# Designing a minibinder against dynein axonemal light chain 1

The target is dynein axonemal light chain 1: MALKATTCKEAIARWEKEKGENSADAKIIELQFQWPPIEKMDGALSTLVACEKLSLSSNMIDKIAGIAGMRNLKILSVGRNYIKSLAGVETVAETLEELWISYNPIDKLKGVGSLKNLKVLYMTNNMIKEWVEFNRLQECPNLRDLVFIGNPICDSQPDVETWRNQATSRLPQITKLDGIPIIRD

The starting binder: DERLFRFIRRILKSLLTLDLSETIKDMAREILKKGEKDHKEAIKLFKKFIKEMKDDSDKDIIIRFDDI

Here is the predicted structure of the unmutated complex.
């Protein structure tokens, strides 16, 4: 392989050089769209102790890992990667409020209930095909804003209205679905 | 080259679904078209495309790659 993946340490160093900032003090760290793409999340990310939003979107990551030391993390953006499950996200469950994980091959939501503070889930174009998996989102009592279009469970419905009626009835706590506010009351 | 082109194709196709200028979308479409014939040329063009996006004062494009 002619190109070696960018490591998290290298991406952080590039970020610091480009921003002129110390990454350990930064509240927002944007490591999306690295070239060569990042392939592995690792413990270098745990040096980002002040970080409240971390973006690693548009890389080639296949597993969430290395973020247990990010004790202030509120927003994790990992869209457009090759992540197959939510394993690893629980290590930041105490603080995480938003998970942006669209365009990943996730087919099961095992573990999503650990995210008790989750308010926003962007999960467009994943591989969730069964209502039993969708219903696991009931375990997230603070979930308000859900984007879920592009999953097989949504695409298998006869039309958008049916999808919306089914999804909103199953998740009474959400107030927005697929970018459109939900009117219930 | 094949693995990296598949990544490039995936990224550019998702970019085309965003509310971006037609100039940027045309650049993405050209890379996709050329890349189907020549993966190494697509990689070269994509690296130039990334650099132009990062150097552009329109930081909203980078945020949109982080969006849904």
């Amino acid at each position: 392989m002619a190109l070696k993946a960018t490591t998290c340490k290298e991406a952080i160093a590039r970020w610091e050089k480009e921003k002129g900032e110390n990454s350990a003090d930064a509240k927002i760290i944007e490591l999306q769209f690295q070239w060569p793409p990042i392939e592995k999340m690792d413990g270098a990310l745990s040096t980002l102790v002040a970080c409240e939003k971390l973006s690693l979107s548009s890389n080639m990551i296949d597993k969430i890992a290395g973020i247990a030391g990010m004790r202030n993390l509120k927003i994790l953006s990992v869209g457009r990667n090759y992540i197959k499950s939510l394993a690893g996200v629980e290590t930041v469950a105490e603080t995480l409020e938003e998970l942006w994980i669209s365009y990943n091959p996730i087919d099961k939501l095992k573990g999503v209930g650990s995210l008790k503070n989750l308010k926003v889930l962007y999960m467009t174009n994943n591989m969730i095909k069964e209502w039993v998996e969708f219903n696991r989102l009931q375990e997230c009592p603070n979930l308000r804003d859900l984007v879920f279009i592009g999953n097989p469970i949504c695409d298998s419905q006869p039309d958008v209205e049916t999808w919306r009626n089914q999804a909103t009835s199953r998740l009474p706590q959400i107030t927005k679905l697929d970018g459109i506010p939900i009117i219930r009351d | 080259d094949e693995r990296l082109f598949r990544f490039i194709r995936r990224i550019l196709k998702s970019l085309l679904t965003l509310d971006l200028s037609e100039t940027i979308k045309d650049m993405a479409r050209e890379i996709l078209k050329k890349g189907e014939k020549d993966h190494k040329e697509a990689i070269k063009l994509f690296k130039k495309f990334i650099k132009e996006m990062k150097d552009d004062s329109d930081k909203d494009i980078i945020i949109r790659f982080d969006d849904i």

Every structure and binding change here is a computational prediction, not an experimental observation.

## Binder helices 1 and 4

The binder's I11 rests on the target's F33, S58 and R80, while its D66 pairs with K53, hydrogen-bonds to S55, S57 and S77, and touches W100. Should I11M with D66L count as a gain of binding?

Yes, the predicted gain is large, and this candidate becomes the working design. M11 and L66 both lie against the target's F33 and S58, and the binder's D67 takes over the salt bridge and serine bonds. Helix 4 seems to shift, adding hydrophobic contact while preserving the polar network, though neither swap is tested alone.

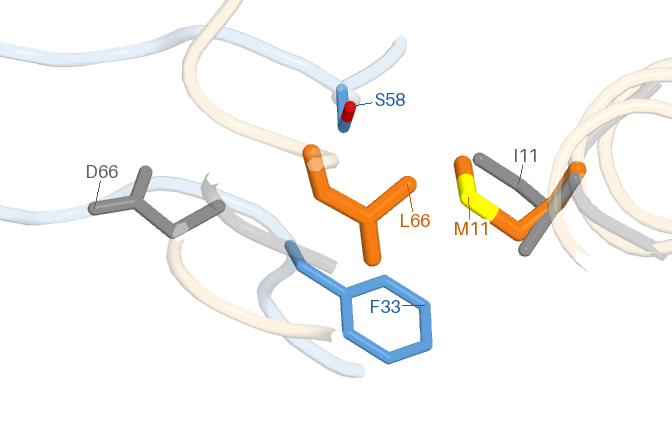
I11M and D66L near the target's F33 and S58, with the old binder overlaid on the new pose, old side chains gray, new ones orange and target residues blue. Dashes in these pictures mark polar contacts in a single prediction; the discussion ignores those that don't recur across predictions.

How do R3Q, F7Y and L66F rate together? The binder's R3 pairs with the target's E39, F7 contacts F33, W35, P37 and S58 through M60, and L66 meets F33 and S58.

Harmful, by prediction. Q3 loses the salt bridge, Y7 trades F33 for a hydrogen bond to the target's S58 backbone, and F66 keeps leucine's contacts. The missing charge pair may matter, but the swaps cannot be separated.

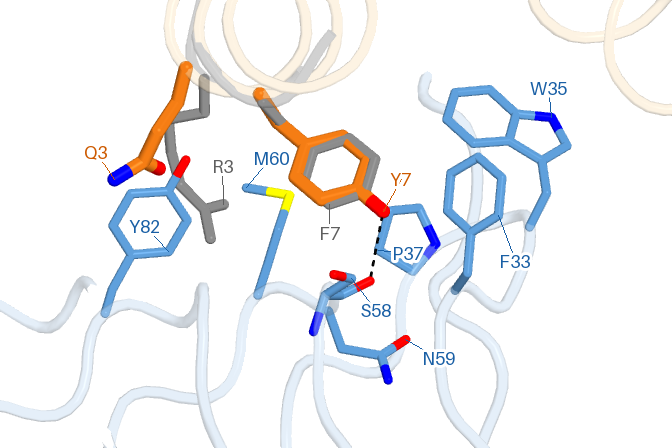
F7Y and R3Q, with target residues including F33, W35 and S58.

The binder's D67 pairs with the target's K53, bonds to S55, S57 and S77, and sits near Q32 and the like-charged E30. What does D67E do to predicted affinity?

It falls. E67 keeps the salt bridge and serine bonds and exchanges the target's Q32 for W100, while the binder's M11 slips off F33. The longer side chain may nudge the binder out of position.

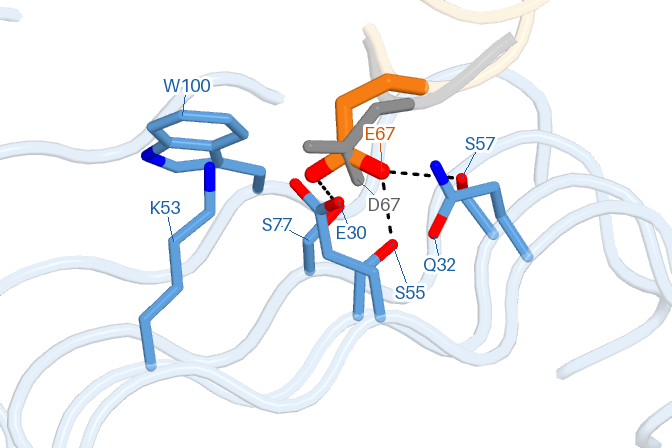
D67E among the target's K53, S55, S57 and S77.

True or false: F7W, replacing the binder ring that lies on the target's F33, W35, P37 and S58 through M60, would outperform the working design?

True, the model expects it to, and the swap is kept. W7 retains those contacts, reaches the target's Y82 and hydrogen-bonds to the N59 backbone. The larger ring probably fills this site better, with its NH available to the backbone.

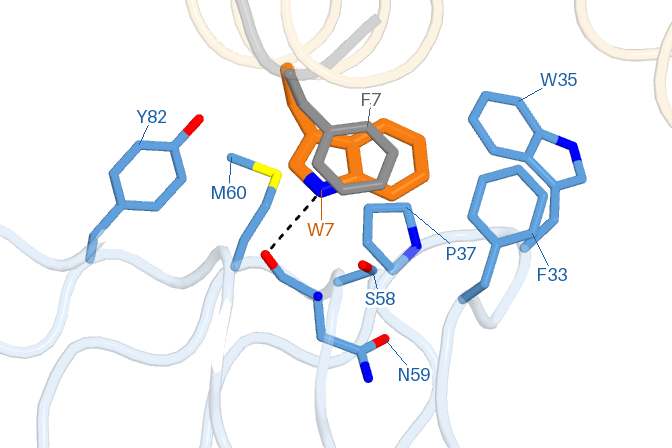
F7W with the target's W35, P37, N59 and Y82.

## Binder helix 3 and the C-terminal end

Is F46Y a gain-of-binding swap, given that the binder's F46 sits against the target's F33 and W35?

No, it is predicted to lose binding. Y46 holds W35 but lets go of F33. A hydroxyl is probably unwelcome between these nonpolar rings.

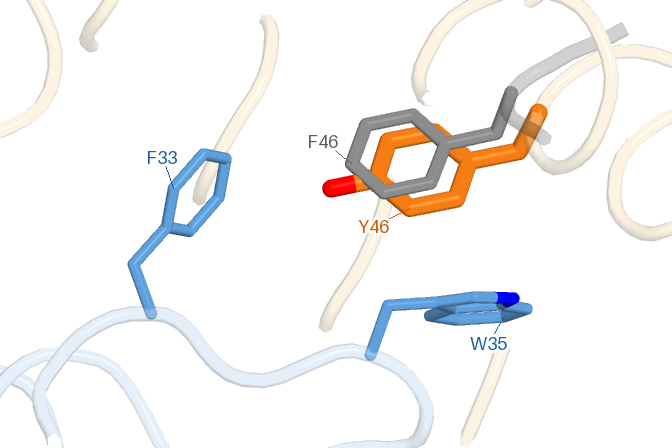
F46Y beside the target's F33 and W35.

The binder's I50 also contacts the target's F33 and W35, and D67 engages K53 and the serines. How would you rate I50V with D67Y?

Very harmful, the prediction says. V50 only grazes F33. Y67 spreads over the target's E30, Q32, K53 and S55, bonding to K53 but giving up the salt bridge and its side-chain bonds to the serines. The binder's I63 and R64 also release Q32 and E30. Either swap could be responsible.

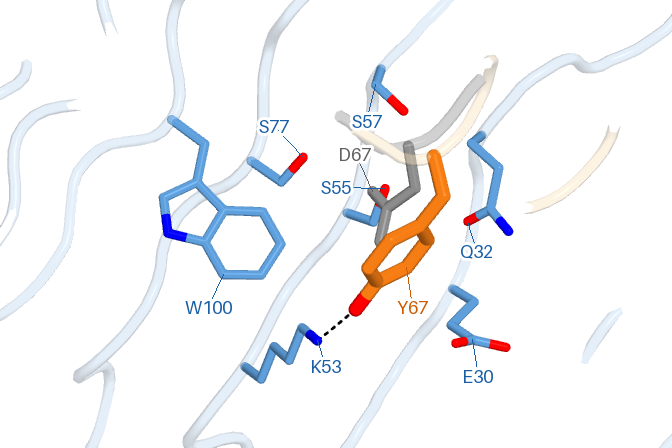
D67Y near the target's E30, Q32, K53 and S55.

How does predicted affinity respond to M11Y, D67G and I68D? The binder's M11 touches the target's F33, S58 and R80, D67 holds the serine cluster, and the backbone of I68 bonds to R80.

It drops sharply. Y11 retains only F33, and G67 and D68 hardly reach the target. Glycine has no side chain for the polar network, and an aspartate one position later apparently cannot stand in.

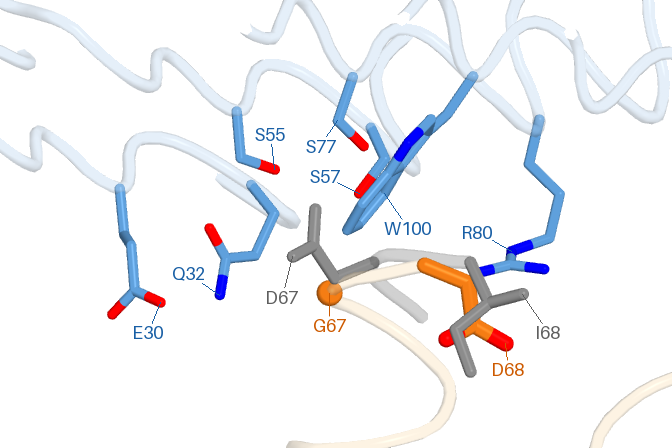
D67G and I68D near the target's S55, S57, S77 and R80.

## The target's aromatic patch and serine cluster

The binder's W7 spans the target's loops around W35 and N59, F46 meets F33 and W35, and K47 just brushes W35. Would W7L, F46I and K47F together beat the working design?

No, they are predicted to do far worse. The model cannot place this candidate reliably, so its contacts are unknown. Removing both aromatic side chains plausibly hollows out the interface.

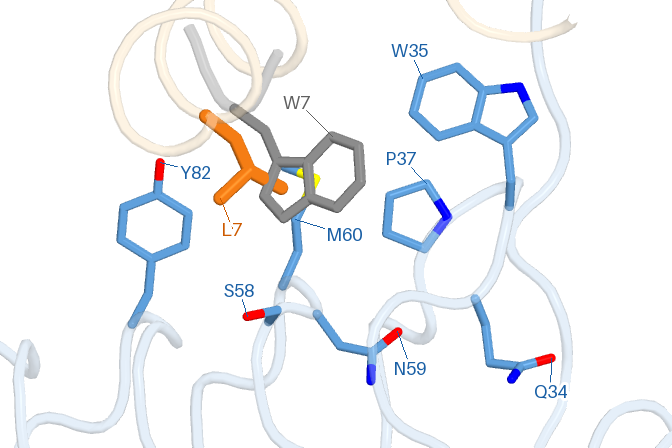
W7L with the target's W35, P37 and N59.

Do M11F, I50V and F65K add up to a gain of binding? The binder's M11 and I50 both touch the target's F33, and the backbone of F65 bonds to R80.

No, a large loss is predicted. F11 keeps F33 but loses S58 and R80, V50 scarcely reaches F33, and K65 finds no stable partner. A rigid ring may fit position 11 less well than flexible methionine, although the other swaps cloud that reading.

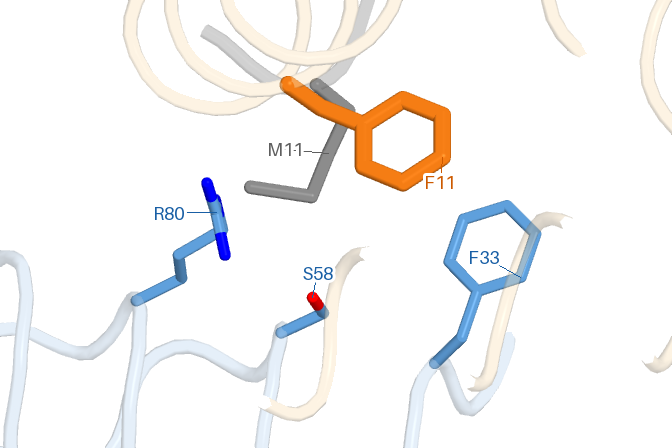
M11F near the target's F33, S58 and R80.

What is the verdict on D67N, at the binder aspartate that links the target's K53 and serines?

Most likely harmful to predicted binding. N67 still bonds to S55, S57 and S77, but the K53 salt bridge disappears, as does the pairing of the binder's R64 with the target's E30. Since asparagine is about the same size, the charge appears to matter.

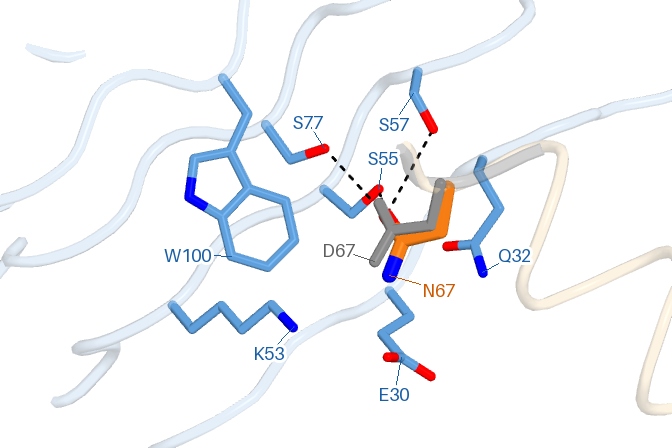
D67N among the target's K53, S55, S57 and S77.

The binder's F46 and L66 both lean on the target's F33, with F46 also on W35 and L66 bonded to the S57–S58 stretch. Where do F46I and L66T take predicted affinity?

Steeply down. I46 keeps only W35, and T66 only touches S58, without the backbone bonds. Both smaller, branched residues leave F33, which probably exposes that hydrophobic ring.

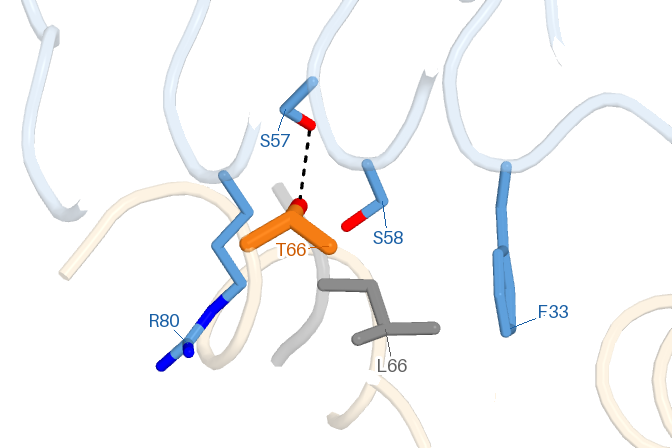
L66T beside the target's F33, S57 and S58.

True or false: I8W, where the binder's isoleucine touches the target's W35, would bind better than the working design?

False, it is expected to fall far short. No dependable binding arrangement emerges, so contacts offer no explanation. Tryptophan may be too bulky here, crowding W35 or the binder's own helices.

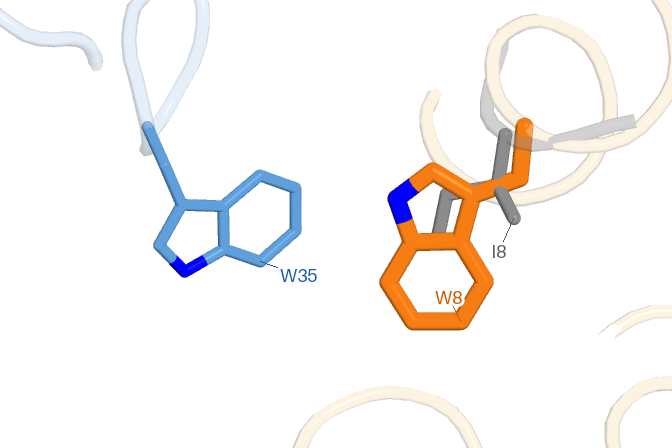
I8W next to the target's W35.

## Binder helix 1 and its partners across the bundle

The binder's S14 lies just within reach of the target's R80, and D67 pairs with K53. Should S14N with D67N be considered a gain?

No, predicted binding is much weaker. N14 hydrogen-bonds to R80, while N67 loses the salt bridge and now also its side-chain bond to S57. D67N alone costs less, so S14N seems to add to the damage despite its new bond.

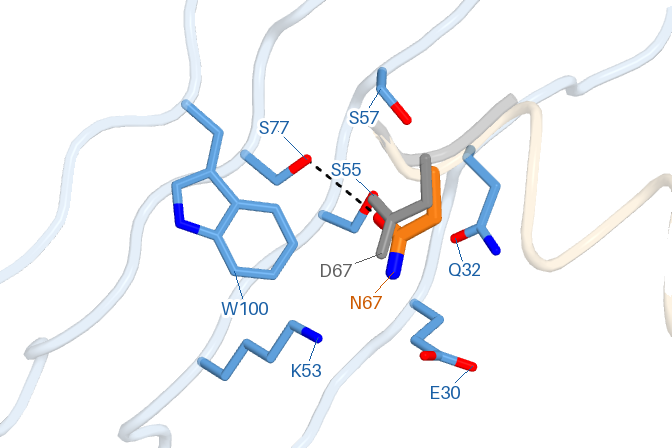
D67N with the target's K53, S55, S57 and S77.

How do M11S and D67P rate, when the binder's M11 covers the target's F33, S58 and R80, and D67 ties into K53 and the serines?

Strongly harmful, according to the model. S11 touches only F33, and P67 keeps only backbone bonds to S57 and S77. Serine probably leaves a gap, and proline offers no charge for K53.

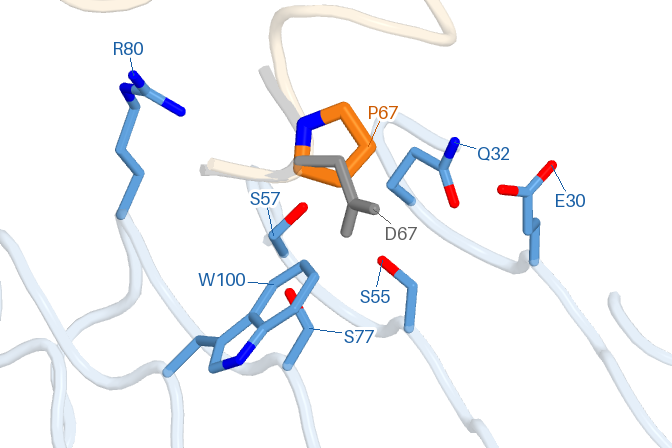
D67P near the target's S55, S57 and S77.

The binder's L4 contacts the target's W35 and P37, I50 contacts F33 and W35, and the backbone of I68 bonds to R80. What happens to predicted affinity with L4I, I50L and I68Q?

It rises, and these swaps join the working design. I4 keeps W35 and trades P37 for the target's L3 and M60, L50 retains F33 and W35, and Q68 barely meets R80. The binder's K47 settles onto W35, while W7 leaves Y82. Snugger packing around W35 may explain the gain, but no single swap can be credited.

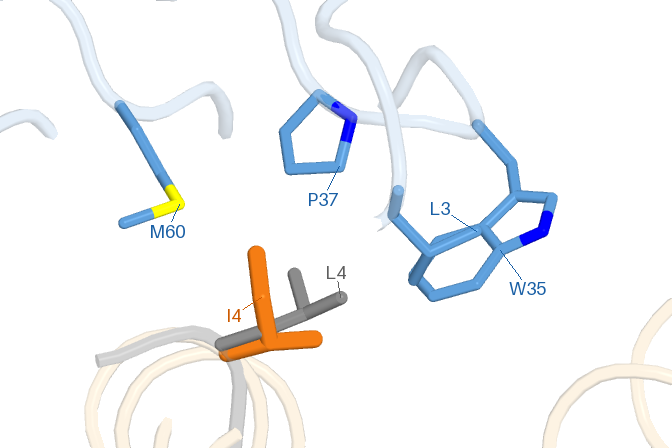
L4I among the target's L3, W35, P37 and M60.

## What the target wants

The best design carries L4I, F7W, I11M, I50L, D66L and I68Q, and is predicted to bind far better than the start.

Its sequence: DERIFRWIRRMLKSLLTLDLSETIKDMAREILKKGEKDHKEAIKLFKKFLKEMKDDSDKDIIIRFLDQ

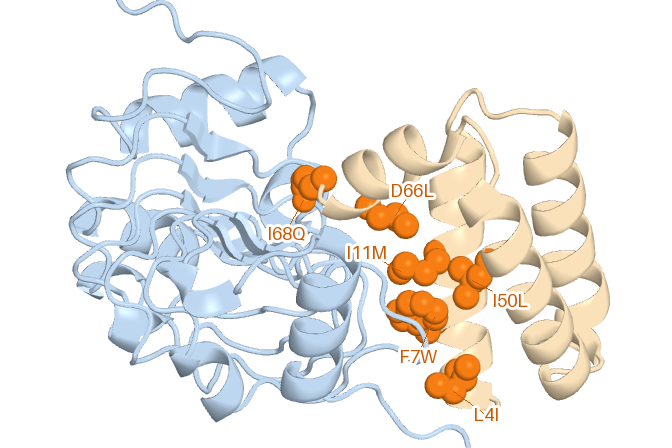
The final complex, with the target pale blue, the binder pale orange and side chains that differ from the start as orange spheres.

The predictions favor close hydrophobic cover of the target's F33 and W35. On the binder, that means tryptophan at 7, which also bonds to the target's N59 backbone, and phenylalanine at 46. The best design surrounds these with flexible methionine at 11, isoleucine at 4 and 8, and leucine at 50 and 66, though most of those choices are judged only in combination.

They also favor aspartate at binder position 67, short and negatively charged, facing the target's K53, S55, S57 and S77. Both glutamate and asparagine do worse. At the edges, the binder's R3, K59 and R64 pair with the target's E39, E18 and E30, although their separate value is untested.

The predictions argue against tryptophan at binder position 8, a hydroxyl on the ring at 46, and combinations that pull side chains away from the target's F33 or remove the acid at 67. An extra hydrogen bond is no guarantee of better predicted binding when packing or a charge pair is lost along with it.